Edits to a helical minibinder against Gp37

The target is the Gp37 protein from Enterobacterales, or possibly one domain of it. The site considered here is a face of beta strands bordered by loops and a short helical stretch. The binder is a 69-residue miniprotein. Every structure and outcome described here is a prediction from a structural model, untested by experiment.

Target sequence: MAMSITIDILDGILNRLKEVHGRELAIEYFPEQPANYRLNHPVGAVLISYSRSSFATNEAIDSTWMNREMTIPLTLMFRQLHGKAGVIAYLDKLRLTLTGWIPPHCDVSLKPVSESFLAQNAGVWQYALDFTTKTNQIQADMGISPHLAYEDIP

Starting binder sequence: DLESLFFLFLFLRRFYQILGDEEFARRYRELKERLERFEEKGITEEEFKEIMEEAEKLLREMRRAMREQ

The predicted pose of the binder on its target:
């Protein structure tokens, strides 16, 4: 499994969000040391993380490739709940920005799977907005090459 | 400082939700209850250090569990 592919996907999402929302929000990776994190932005921040992948195989496809479904949690930290600068409005905007957009190395666009209120504390409203996408490590059968040793994968 | 502790708790909650692990959720709630009791009476420096240390230990365990997935 190539760690650089996952990093490229996360960087792609970070950059996409910065392009569309970076003048209005802080766009960052999830903090490695949460006790040191502070919301310094007057509106809010979007924190990007990677939680897990599920690998699916079936008899039809387990000989050449494997589906990897990735879960990409976004954590939203906002100063207001309501209004045009509130987290409710930005949940809609962020969902629209990423839904239908295909990250690097992915075969499908990002798809939202859940959003929820997490907490309000220290003057900050915290929400979750979670996405999935899929990547495949396909050695395309570009003809009949059935006797090539399929490489250790994946 | 107390603000560091509050942000640590916000992220602990997010971590156990991401992991989907009931044991971590239980441990988080226990720590949160202790913090809430201290807030009612005022927290001492010793109590603050104890909760901070336990919260950081819990965070390290959650991060280890995440890497093993």
């Amino acid at each position: 499994m190539a760690m650089s592919i996952t990093i490229d996907i996360l960087d792609g999402i970070l950059n996409r969000l910065k392009e569309v929302h970076g003048r209005e929000l802080a766009i960052e990776y999830f903090p490695e040391q949460p006790a040191n994190y502070r919301l310094n932005h007057p509106v809010g921040a979007v924190l990007i993380s990677y939680s897990r992948s599920s690998f699916a195989t079936n008899e039809a496809i387990d000989s050449t490739w494997m589906n990897r479904e990735m879960t990409i949690p976004l954590t939203l930290m906002f100063r207001q709940l309501h209004g045009k600068a509130g987290v409710i409005a930005y949940l809609d905007k962020l969902r629209l920005t990423l839904t239908g957009w295909i990250p690097p190395h992915c075969d499908v666009s990002l798809k939202p799977v859940s959003e929820s209120f997490l907490a309000q504390n220290a003057g900050v409203w915290q929400y979750a907005l979670d996405f999935t996408t899929k990547t495949n490590q396909i050695q395309a059968d570009m003809g009949i090459s059935p006797h090539l040793a399929y490489e250790d994968i994946p | 400082d107390l603000e560091s502790l509050f942000f640590l708790f916000l992220f602990l909650r997010r971590f156990y939700q991401i992991l989907g692990d009931e044991e971590f959720a239980r441990r988080y709630r226990e720590l949160k209850e202790r913090l809430e009791r201290f807030e009612e009476k005022g927290i001492t420096e010793e109590e603050f250090k104890e909760i901070m240390e336990e919260a950081e230990k819990l965070l390290r365990e959650m991060r280890r569990a995440m890497r093993e997935q």

Each round edits the parent, the best design so far. The first edit is Phe7Trp, in the binder's first helix, and if it goes ahead, the parent is predicted to remain the better binder. Neither design settles into a reliable position on the target, so contacts cannot explain the difference.

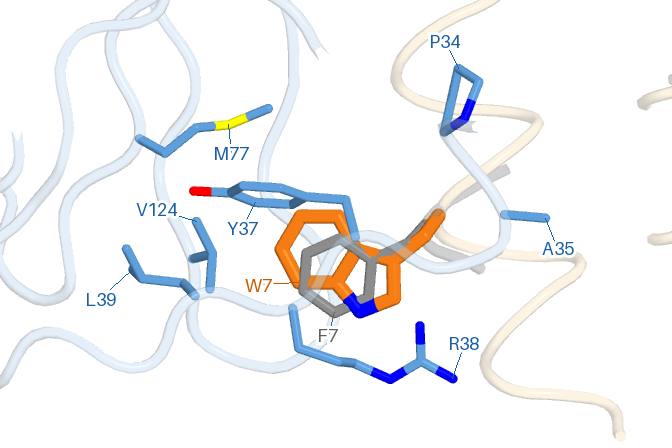
Phe7Trp near target Tyr37, Arg38, Leu39 and Met77, with the old side chain in gray, the new one in orange and target residues in blue. Each close-up shows one of several predicted models, with close polar atoms joined by dashes; a bond that most other predictions lack is treated as absent in the text.

The predicted outcome of Leu10Glu/Phe15Tyr, both in the first helix, is a loss of engagement. Each edit makes a hydrophobic position more polar, but there is still no dependable complex to inspect, and their effects cannot be separated.

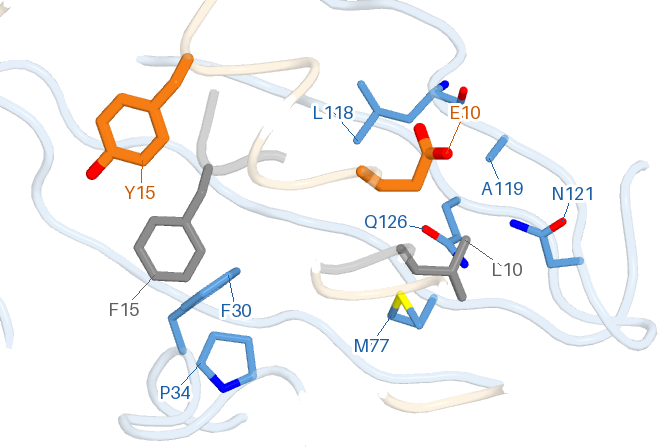
Leu10Glu/Phe15Tyr with target Phe30, Pro34, Met77, Ala119 and Gln126.

The Phe7Tyr variant's engagement with the target is predicted to intensify. The binder now takes a defined position, with Tyr7 against target Tyr37, Arg38, Leu39, Met77 and Ala122. It also hydrogen bonds to the backbone of target Leu39, which suggests that the added hydroxyl fixes the ring beside this loop. The variant becomes the parent.

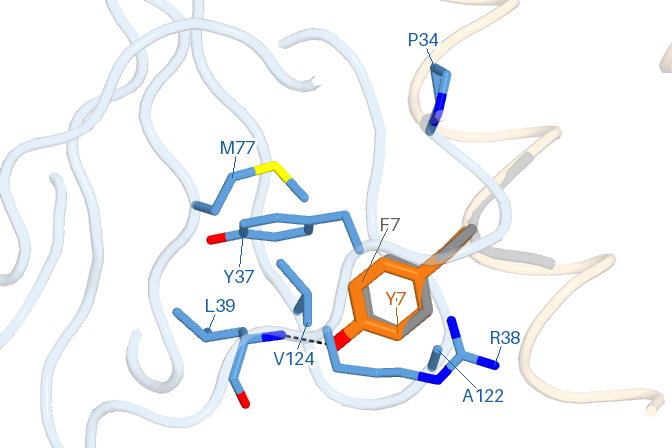
Phe7Tyr among target Tyr37, Arg38, Leu39, Met77 and Ala122.

The Gln17Lys variant is predicted to bind much less strongly. In the parent, Gln17 of the first helix rests against target Leu118; with lysine, the binder can no longer be placed reliably. A positive charge may be unwelcome here, although that contact hardly explains so large a loss.

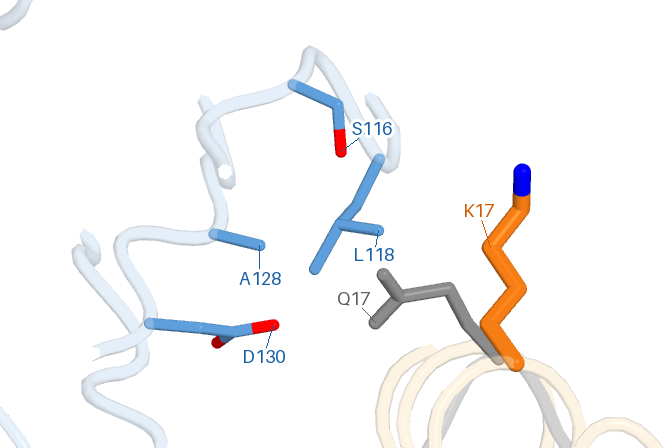
Gln17Lys near target Ser116, Leu118, Ala128 and Asp130.

Predicted affinity following Phe15Asn turns out lower. The parent's Phe15 lies against target Phe30, whereas the variant has no clear binding position. A small polar amide is presumably a poor cover for the target's aromatic ring.

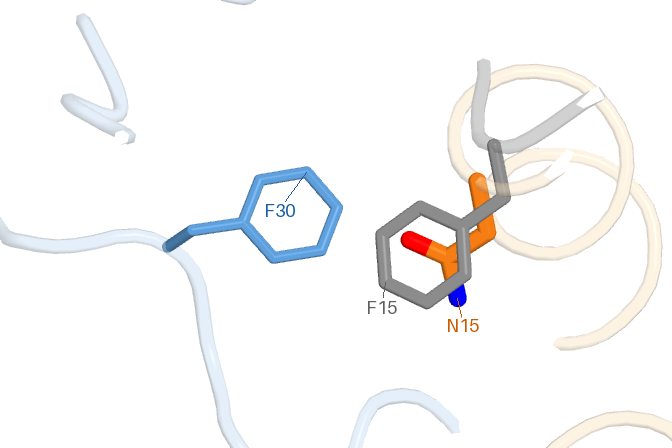
Phe15Asn beside target Phe30.

If Arg63Met goes ahead in the third helix, the variant is expected to outperform the parent. Arg63 hydrogen bonds to the backbone of target Glu32. Methionine instead leans on target Pro34, which binder Phe15 now reaches too. Nonpolar cover for the proline ring seems worth more than the lost hydrogen bond, and the edit is kept.

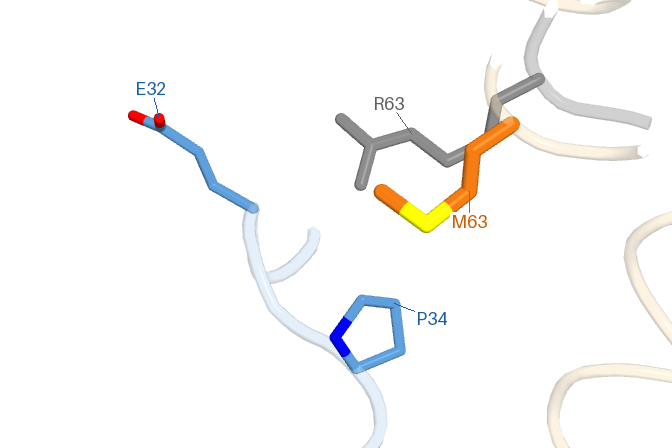
Arg63Met beside target Glu32 and Pro34.

The computed outcome of Arg14Asp/Phe15Tyr is a large loss of engagement. In the parent's first helix, Arg14 forms a salt bridge with target Asp130, hydrogen bonds to Thr75 and the Leu74 backbone, and lies along Thr75, Leu118 and Ala128. Binder Phe15 covers target Phe30 and Pro34. The variant has no trustworthy placement. Aspartate would plausibly repel Asp130, but the tyrosine may share the blame.

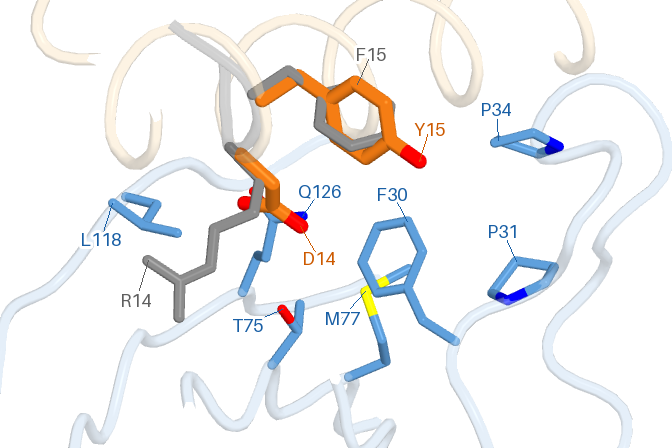
Arg14Asp/Phe15Tyr, laid onto the parent's pose, with target Phe30, Pro34, Thr75 and Leu118.

The Tyr7Trp variant's modelled engagement fades sharply. Tryptophan still meets target Tyr37, Arg38 and Met77, and touches Leu39 and Val124 in place of Ala122. However, the hydrogen bond to the Leu39 backbone disappears, and binder Phe6 parts from target Asn121. The bulkier indole apparently cannot reproduce tyrosine's polar contact and may displace its neighbor.

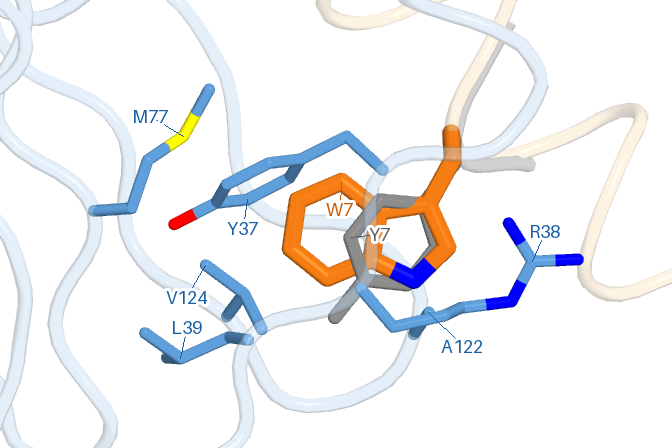
Tyr7Trp among target Tyr37, Arg38, Leu39, Met77 and Val124.

The Leu10Tyr variant is expected to bind less strongly. Leu10 sits among target Ala119, Asn121, Val124 and Gln126, its backbone hydrogen bonded to Gln126. Tyrosine keeps all this, reaches Met77 and hydrogen bonds to the backbones of Asn121 and Val124. Elsewhere, binder Tyr7 leaves target Ala122, binder Phe11 leaves target Met77, and binder Arg13 trades its hydrogen bond to the target's Leu118 backbone for contact with Ala119. Accommodating the hydroxyl may cost more than its new bonds return.

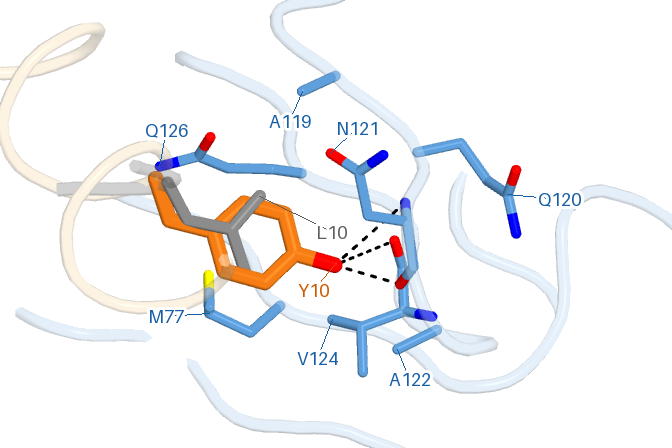
Leu10Tyr among target Met77, Ala119, Asn121, Val124 and Gln126.

Modelled affinity following the reversion Tyr7Phe is lower. The ring stays against target Tyr37, Arg38 and Ala122 and exchanges Met77 for Val124, but cannot hydrogen bond to Leu39. Binder Gln17 also loses its hydrogen bond to target Ser116. Since only a hydroxyl is removed, the result supports its role as an anchor.

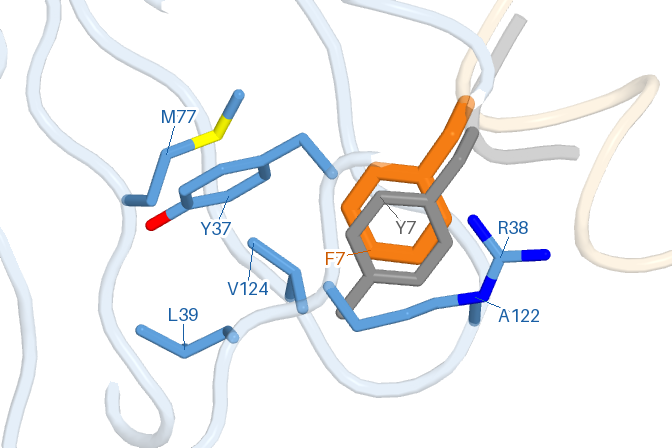
Tyr7Phe among target Tyr37, Arg38, Leu39, Ala122 and Val124.

If Tyr7Phe/Arg13Ala goes ahead, the parent is predicted to stay the better binder. Phe7 touches target Tyr37, Arg38, Leu39 and Val124, again without the hydrogen bond. Arg13, in the first helix, lies against target Leu118 and bonds to its backbone, while alanine only grazes Gln126. Tyr7Phe is unfavorable by itself, so the cost of shortening Arg13 remains uncertain.

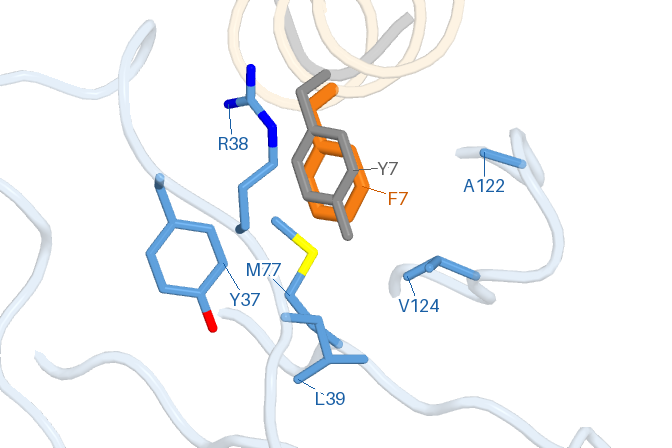
The Tyr7Phe edit of this pair, with target Tyr37, Arg38, Leu39 and Val124.

The predicted outcome of Leu10Phe is improved engagement, and the edit is carried forward. Phenylalanine retains leucine's contacts and adds target Met77 and Gln120. As with Leu10Tyr, binder Tyr7 and Phe11 lose target Ala122 and Met77 respectively, so those losses alone do not explain tyrosine's result. The pocket seems to welcome a larger ring provided its tip is nonpolar.

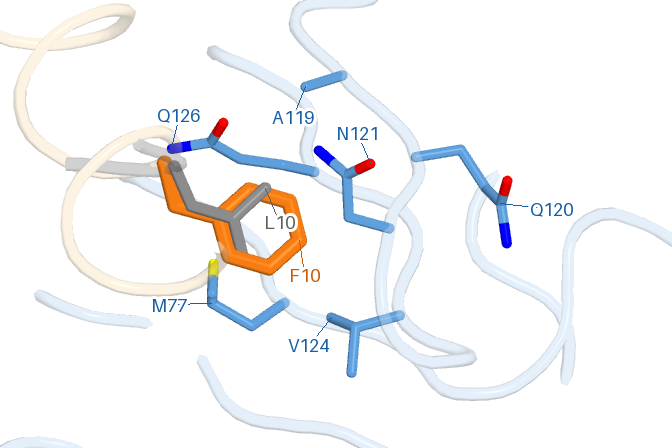
Leu10Phe among target Met77, Ala119, Gln120, Asn121, Val124 and Gln126.

The Glu56Lys variant's engagement is expected to weaken. Neither side chain at this third-helix position keeps a lasting contact with the target, although binder Phe10 loses touch with target Gln120. The charge reversal may act indirectly, but the contacts do not show how.

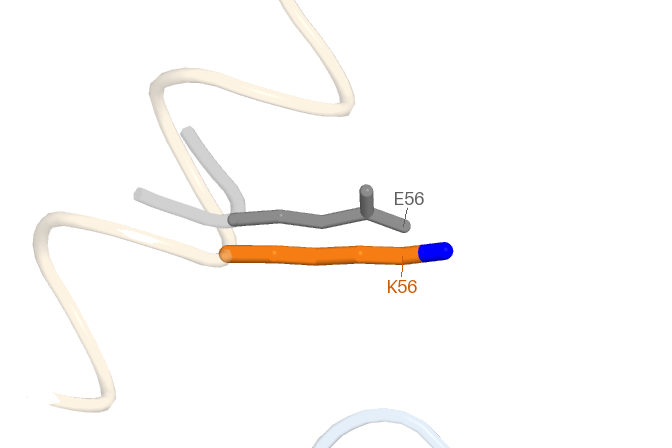
Glu56Lys, with no target residue close enough to be drawn.

The Leu8Ile/Phe15Leu variant is predicted to bind more strongly. Ile8, in the first helix, meets target Ala35 just as leucine does. Leu15 keeps target Phe30 but gives up Pro34, while in the third helix binder Leu59 gains target Pro34 and binder Met63 gains target Glu32. A smaller residue at position 15 may let that helix approach, though neither edit is tested alone. Both pass into the parent.

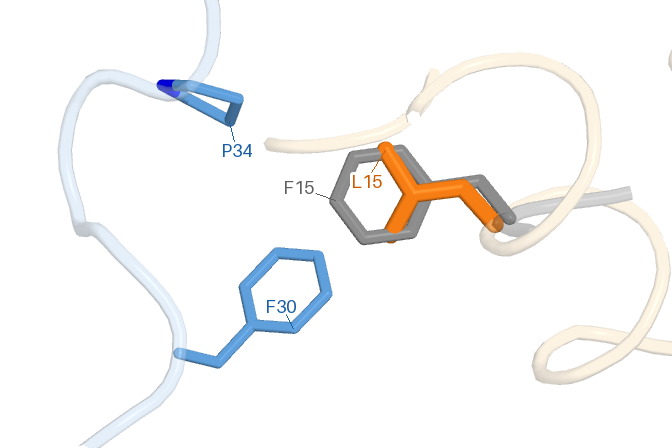
The Phe15Leu edit of this pair, with target Phe30 and Pro34.

Computed affinity following Ser4Asp is about unchanged. Near the start of the first helix, serine's hydrogen bond to target Arg38 becomes a salt bridge. The added attraction may be offset by the cost of stripping water from the charges. The parent keeps serine.

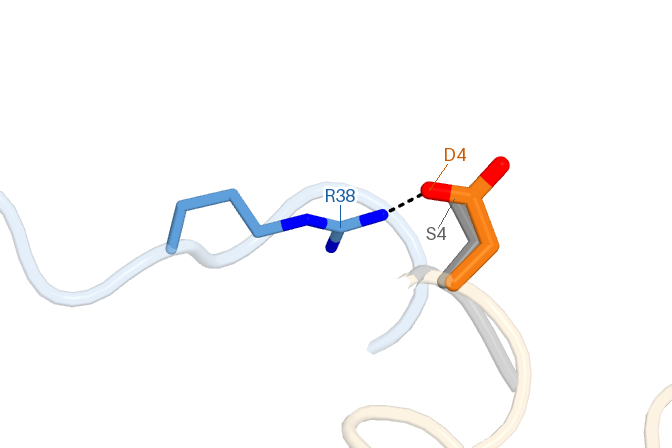
Ser4Asp beside target Arg38.

If Arg14Met goes ahead, the parent is expected to be by far the better binder. Methionine preserves the packing against target Thr75, Leu118 and Ala128 and adds Pro73, but forfeits the Asp130 salt bridge and the hydrogen bonds to Leu74 and Thr75. Binder Gln17 also loses its bond to target Ser116. New contacts from binder Ile18 to target Ser51 and binder Met66 to target Phe30 do not compensate, which points to arginine's charged head as the part that matters.

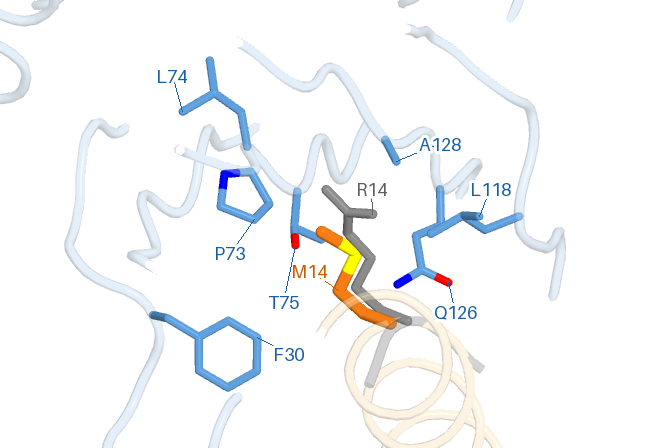
Arg14Met near target Pro73, Leu74, Thr75, Leu118 and Ala128.

The best design overall carries Phe7Tyr/Leu8Ile/Leu10Phe/Phe15Leu/Arg63Met. It is predicted to bind far better than the starting design, with a confidently modelled interface.

Final binder sequence: DLESLFYIFFFLRRLYQILGDEEFARRYRELKERLERFEEKGITEEEFKEIMEEAEKLLREMMRAMREQ

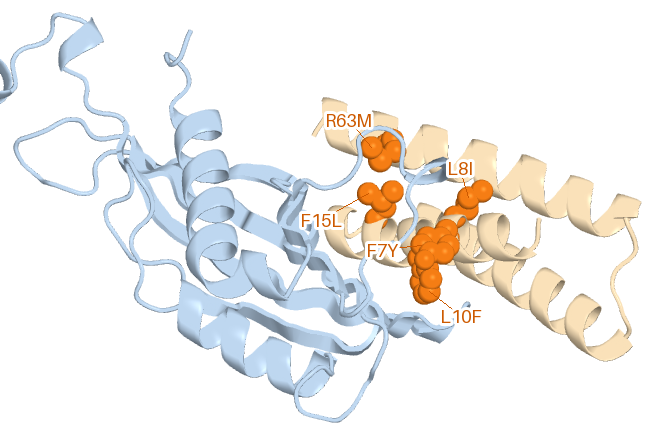
The final complex, with the target in pale blue, the binder in pale orange and the side chains that differ from the start as orange spheres.

The predictions favor a binder whose first helix carries most of the interface, with two polar anchors amid hydrophobic packing. Position 7 wants tyrosine, to bond to the target's Leu39 backbone, and position 14 wants arginine, to engage target Asp130, Thr75 and Leu74. Between them, position 10 does best with phenylalanine against target Met77 and the stretch from Ala119 to Gln126. The target's Phe30, Pro34 and Ala35 suit nonpolar partners, supplied by binder Ile8, Leu15 and Met63 along with the unedited Phe11 and Leu59. Position 4 accepts serine or aspartate opposite target Arg38.

The predictions disfavor phenylalanine or tryptophan at binder position 7, tyrosine at 10, loss of the arginine at 14, asparagine at 15, and lysine at 17 or 56. Above all, they argue against trading either polar anchor for extra packing.